# A minibinder against the helical face of an anti-sigma factor antagonist

The target was an anti-sigma factor antagonist from Pseudonocardiaceae. Its binding site was a mostly helical surface, with a hydrophobic patch bordered by polar and charged side chains.

Target sequence: MRPGRVGTRGGVKPVEVVWADGYTVHVAVAGELNLATGDVVLRKLSSLVDRGYVHLVIDASKVSFCDSSGLGALLRARARASAVAGDLTIRSASPQLRRVLEIAGIQKLLLS

Starting binder, 70 residues: DEEKLRRALDFLERLVRELKEGRGFREKEDLDIVLKKMEKIKKAAERAGSELGRRILKAWREVEEEKEKL

A model of the two together, with the target as the first chain:
């Protein structure tokens, strides 16, 4: 009942709800995290927060690339969850994503 | 160490380019988080007195300039 139809138009599905329970939602993020896809991910995560899911758990094991736009989207989504006393954690990160998070110094902020 | 500083320089130079192109971070708050977390790298660059350190500090300053435009 909680998982609605996930609609992606004209391309790769960069973000998909895997399951939800209570105030927690588990989301898979895949492919490149760049300007366009980062915006899609941020909008989806923000929508989930607006619906009452304050704990965002991200499986990013299939993220193949992440630039500054992708990092910005993740941090902005985290900020939105934090604004309602929630959080955002990345349960699994691809090697590529992990390296970028480590260089930016935010791995402990985002990784579980 | 020098490898960590080189990777940090690459990250900062790409960030400068992205910010100038209207990409990357759109909120000062989020960029401030990254810059605060990278402060140890900035201090290491200041102490190094090397070409690599100088380039890091130049890129850092450029990121801060672009941040103020957000």
């Amino acid at each position: 009942m909680r998982p609605g139809r996930v609609g992606t138009r004209g391309g790769v599905k960069p973000v998909e709800v895997v399951w939800a329970d209570g105030y927690t939602v588990h989301v898979a993020v895949a492919g490149e995290l760049n300007l366009a896809t980062g915006d899609v991910v941020l909008r989806k995560l923000s929508s989930l927060v607006d619906r009452g899911y304050v704990h965002l758990v991200i499986d990013a094991s299939k993220v193949s690339f992440c630039d500054s736009s992708g990092l910005g989207a993740l941090l902005r989504a985290r900020a939105r969850a934090s604004a309602v006393a929630g959080d955002l954690t990345i349960r699994s990160a691809s090697p590529q994503l992990r390296r970028v998070l480590e260089i930016a110094g935010i791995q402990k902020l985002l990784l579980s | 160490d020098e490898e960590k500083l080189r990777r940090a320089l690459d990250f900062l130079e790409r960030l400068v380019r992205e910010l100038k192109e209207g990409r990357g971070f759109r909120e000062k708050e989020d960029l401030d988080i990254v810059l605060k977390k990278m402060e140890k790298i900035k201090k290491a660059a200041e102490r190094a007195g090397s070409e690599l350190g100088r380039r890091i500090l130049k890129a850092w300053r450029e990121v801060e300039e672009e941040k103020e435009k957000l």

Every structure and outcome described here was computed, and none was measured.

The target's Leu71, Leu75, Ile103 and Ala104 formed the patch, with Asp67, Ser68 and Ser69 along one border and Arg76 on another. The binder met this surface with its first two helices and the loop between them. Each variant was made from the current lead, initially the starting design, and compared with it.

## The loop and the start of helix 2

The first variant changed binder Asp30 to Val, and predicted binding was much weaker. From helix 2, the aspartate had rested against the target's Leu75 and Arg76 and formed a salt bridge with the arginine. Valine cannot pair with a charge, which may be why the binder no longer had a reliable position on the target.

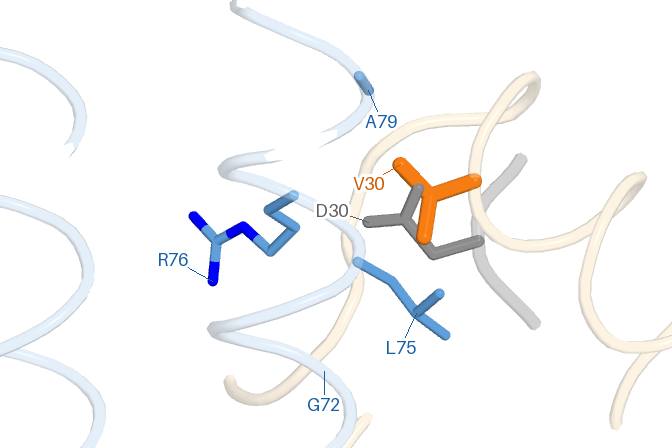
Binder Asp30 to Val, with the old side chain gray, the new one orange, and target Gly72, Leu75, Arg76 and Ala79 blue. These views use one predicted model apiece and draw its polar contacts as dashes; the text goes by what most predictions agree on, which may be fewer bonds.

Mutating the binder's Phe25 to Thr brought a large predicted loss. The ring had reached from the loop across the target's Ser68, Leu71, Gly72 and Leu75, and with threonine no convincing complex emerged. A small, partly polar side chain was probably poor cover for this largely nonpolar surface.

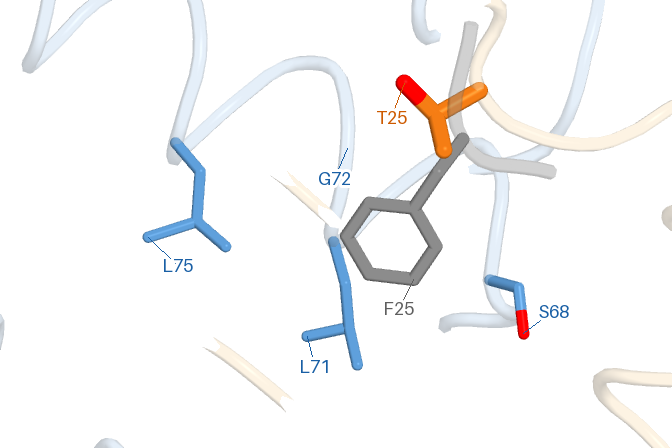
Binder Phe25 to Thr, overlaid on the earlier pose, with target Ser68, Leu71, Gly72 and Leu75.

With binder Phe25 to Ile, predicted binding improved, and this variant became the current lead. Isoleucine kept the contacts with target Ser68 and Gly72 but gave up Leu71 and Leu75. Binder Arg23 also lost its salt bridge to target Asp67, and binder Val34 its contact with target Ala104, so the contacts do not explain the gain. Since isoleucine and threonine branch alike, their different fates suggest a need for sufficient nonpolar bulk.

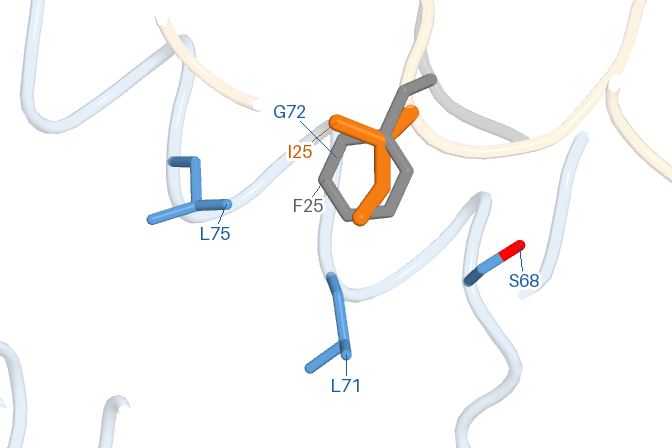
Binder Phe25 to Ile beside target Ser68, Leu71, Gly72 and Leu75.

The next variant combined Leu15 to Phe with Asp30 to Leu in the binder, and predicted binding was greatly reduced. In helix 1, Phe15 settled against target Ser68, which leucine had only grazed. Leu30 lay against target Leu75 and Arg76 but could not replace the salt bridge. Binder Glu29 also lost its bridge to that arginine while Glu27 gained one, and Ile25 left target Ser68. Disturbed charge pairing is a plausible cause, though neither mutation was tested alone.

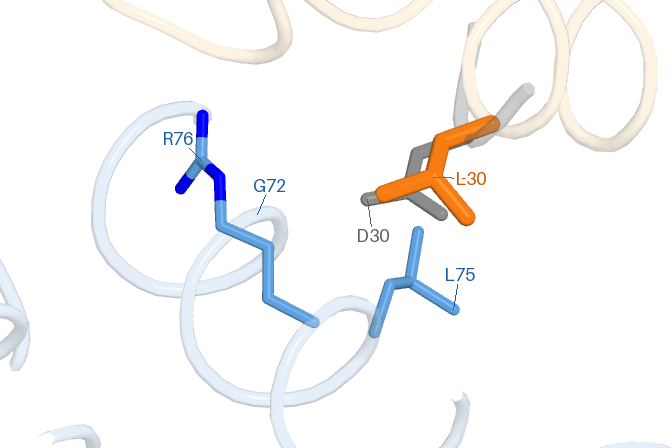
Binder Asp30 to Leu beside target Gly72, Leu75 and Arg76.

## The charged borders

Changing binder Glu18 to Pro made predicted binding far weaker. The glutamate, in helix 1, had hydrogen-bonded to target Ser68 despite lying near the like charge of target Asp67. Proline cannot make that side-chain bond and tends to distort helices, and either effect could explain why the binder could not be placed with confidence.

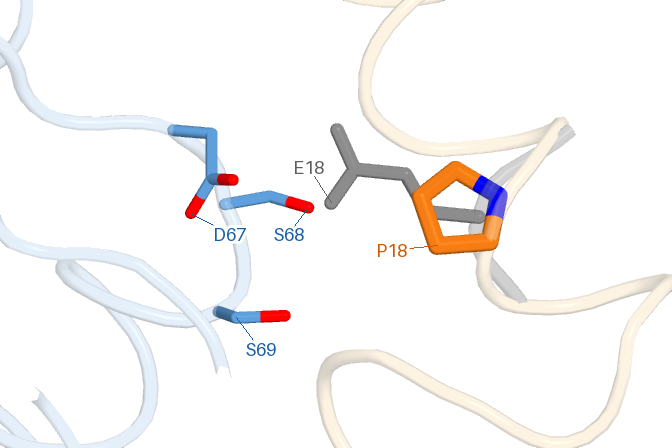
Binder Glu18 to Pro, overlaid on the earlier pose, with target Asp67, Ser68 and Ser69.

A charge reversal in binder helix 2, Glu29 to Lys, gave a predicted loss. The glutamate had formed a salt bridge with target Arg76, whereas lysine found no lasting partner. Binder Asp30 lost its own bridge too, although Val34 regained contact with target Ala104. A positive charge probably disrupted the acidic cluster that received the arginine.

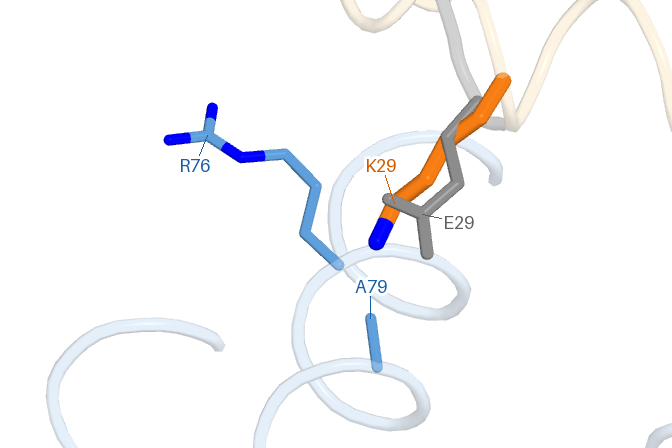
Binder Glu29 to Lys beside target Arg76 and Ala79.

## Around the hydrophobic patch

Predicted binding fell sharply when the binder's Lys37 was changed to Ile. Farther along helix 2, the lysine had lain against Gly105 in a target loop, and the variant had no well-defined docking position. Isoleucine branches close to the backbone and may have been too wide for this close approach.

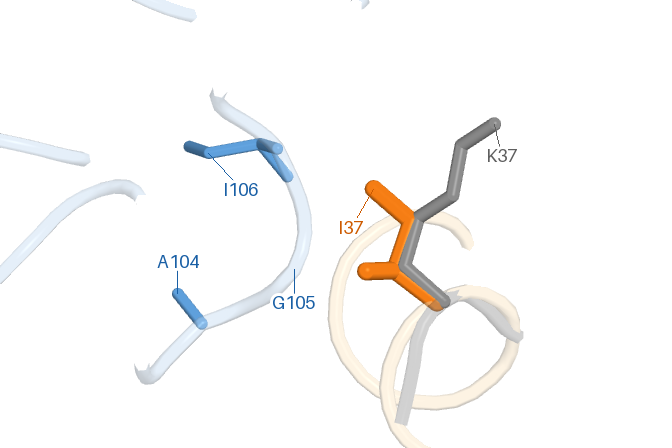
Binder Lys37 to Ile, overlaid on the earlier pose, with target Ala104, Gly105 and Ile106.

Pairing Phe11 to Ile with Ile25 to Glu in the binder produced a large predicted loss and no dependable complex. From helix 1, Phe11 had covered the target's Leu71, Ile103 and Ala104, while Ile25 had met target Ser68 and Gly72. Shrinking the first side chain could have left a gap, and charging the second could have put a carboxylate against nonpolar surface. Their shares of the loss could not be separated.

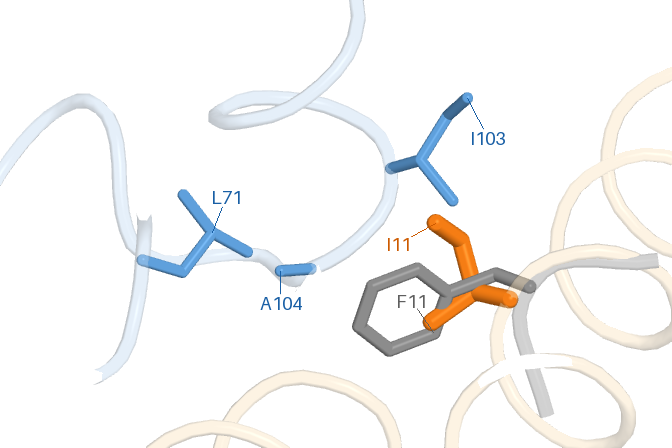
Binder Phe11 to Ile, overlaid on the earlier pose, with target Leu71, Ile103 and Ala104.

Trimming binder Asp30 to Ala left predicted binding much weaker. The aspartate had touched target Leu75 and paired with Arg76, and without it the binder's placement became uncertain. Alanine is small and comfortable in helices, so the missing carboxylate seemed a likelier cause than crowding, in keeping with the valine and leucine results.

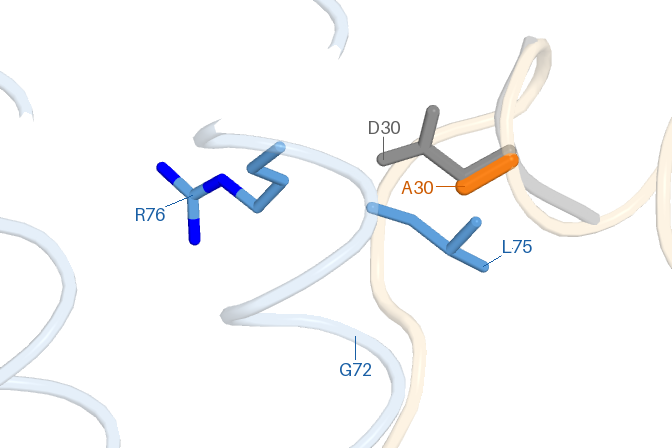
Binder Asp30 to Ala beside target Gly72, Leu75 and Arg76.

The binder mutation Lys37 to Leu greatly reduced predicted binding. Where lysine had met target Gly105, there was now no reliable arrangement to inspect. Leucine suits helices better than isoleucine does, so their shared outcome pointed toward branched hydrophobic bulk as the difficulty.

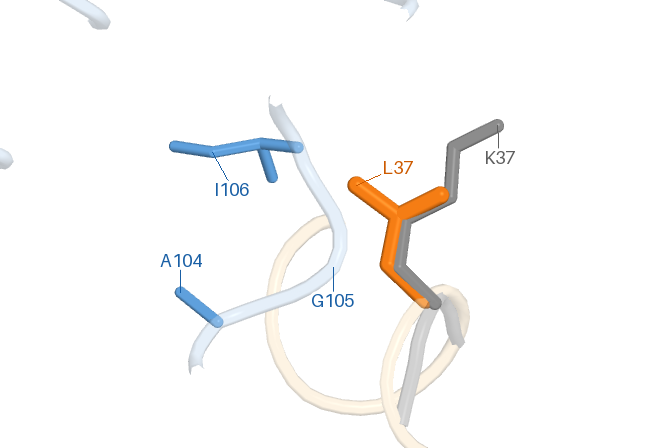
Binder Lys37 to Leu, overlaid on the earlier pose, with target Ala104, Gly105 and Ile106.

Binder Arg7 to Lys together with Lys37 to Ala gave stronger predicted binding, and both joined Ile25 in the current lead. Lys7, in helix 1, rested on target Ile103 as arginine had, and Ala37 preserved the contact with target Gly105. These unchanged partners offer no clear explanation, and neither mutation can be credited alone. Still, a tight space at position 37 might admit a small alanine or a flexible lysine while excluding branched side chains.

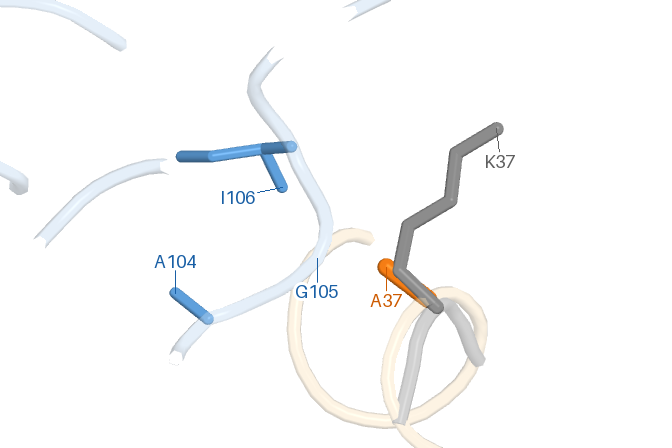
Binder Lys37 to Ala beside target Ala104, Gly105 and Ile106.

## Along the target's serine-bearing helix

A large predicted loss followed the change of binder Glu18 to Ser. In the current lead, the glutamate lay against target Asp67 and hydrogen-bonded to Ser68 and Ser69, including the latter's backbone. The variant had no settled position on the target. Serine removed the nearby like charge but was probably too short to maintain those bonds.

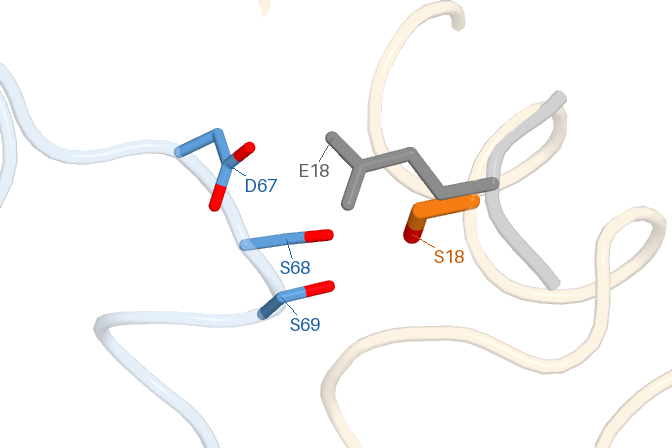
Binder Glu18 to Ser, overlaid on the earlier pose, with target Asp67, Ser68 and Ser69.

With Ile25 to Ser and Met38 to Asn in the binder, predicted binding was far weaker. Ile25 by then touched target Leu75 as well as Ser68 and Gly72, and Met38, in helix 2, covered target Ala104. Both mutations put smaller, polar groups in place of nonpolar packing, and either might account for the lack of a convincing complex.

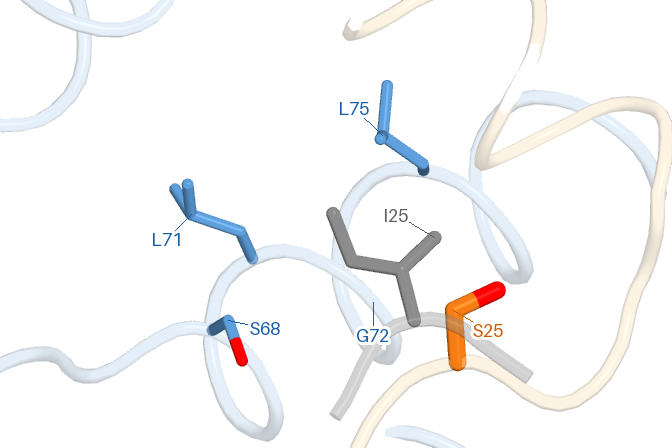
Binder Ile25 to Ser, overlaid on the earlier pose, with target Ser68, Leu71, Gly72 and Leu75.

Combining binder Ile25 to Thr with Asp30 to Ala sharply reduced predicted binding and left the docking uncertain. Both original residues had contacted target Leu75, and the aspartate had also paired with Arg76. Threonine and alanine at these positions had each caused a large loss alone in earlier designs, so both probably contributed.

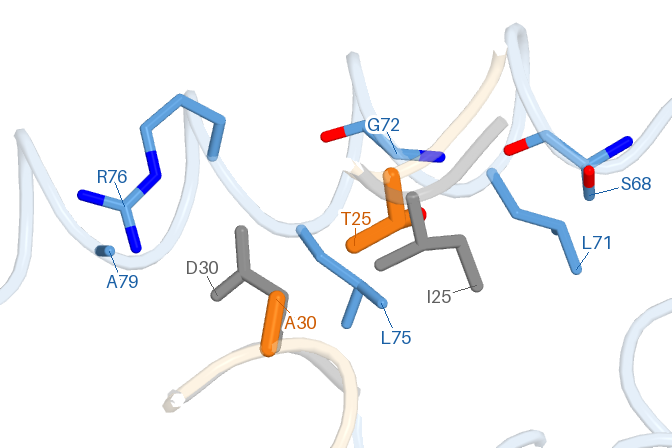
Binder Ile25 to Thr and Asp30 to Ala, overlaid on the earlier pose, with target residues including Ser68, Gly72, Leu75 and Arg76.

In the binder's loop, Gly24 to Leu caused a large predicted loss. The glycine backbone had hydrogen-bonded to target Ser69, and the leucine variant could not be placed reliably. Glycine allows close approaches and backbone angles that other residues resist, so a side chain here may have crowded the target or reshaped the loop.

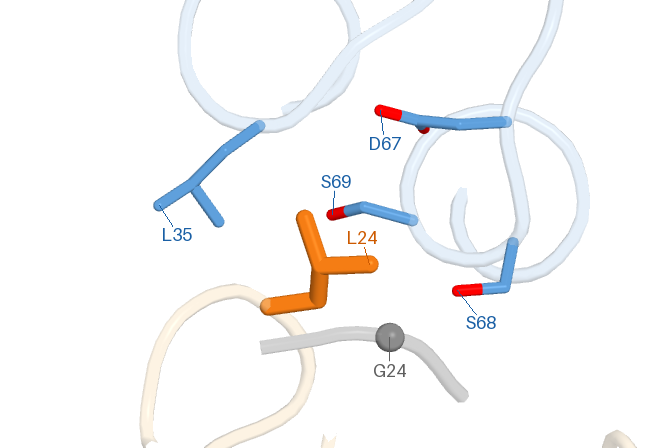
Binder Gly24 to Leu beside target Leu35, Asp67, Ser68 and Ser69.

## Helix 3 and the interface as a whole

After binder Trp60 was changed to Phe, predicted binding was essentially unchanged, and the current lead was kept. Neither ring, in helix 3, made a persistent contact with the target, which probably explains why the exchange mattered so little.

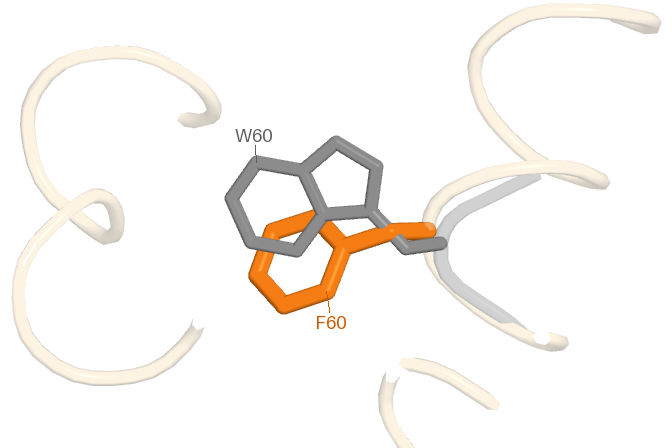
Binder Trp60 to Phe, with no target residue near enough to be drawn.

The best design overall carried Arg7 to Lys, Phe25 to Ile and Lys37 to Ala. Its predicted binding was stronger than that of the starting design, and its interface was modelled with confidence.

Final sequence: DEEKLRKALDFLERLVRELKEGRGIREKEDLDIVLKAMEKIKKAAERAGSELGRRILKAWREVEEEKEKL

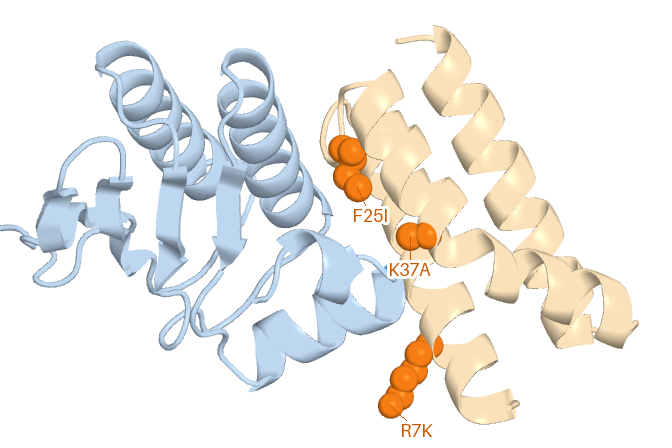
The final complex, with the target pale blue, the binder pale orange and the side chains that differ from the start as orange spheres.

The predictions favored a binder with nonpolar cover for the target's patch and specific polar partners along its borders. At binder position 25, isoleucine was preferred to phenylalanine, and every variant with a polar residue there fared badly. Binder Phe11 and Met38 covered the area around target Ala104, although each was changed only alongside another mutation. At the borders, the predictions favored acidic binder residues at 29 and 30 facing target Arg76, the long reach of Glu18 toward target Ser68 and Ser69, and glycine at loop position 24.

Opposite target Gly105, binder Ala37 was favored in combination with Lys7. The choices to avoid in the binder, by these predictions, were branched hydrophobic residues at 37, an uncharged residue at 30, a positive charge at 29, serine or proline at 18, and bulk at 24.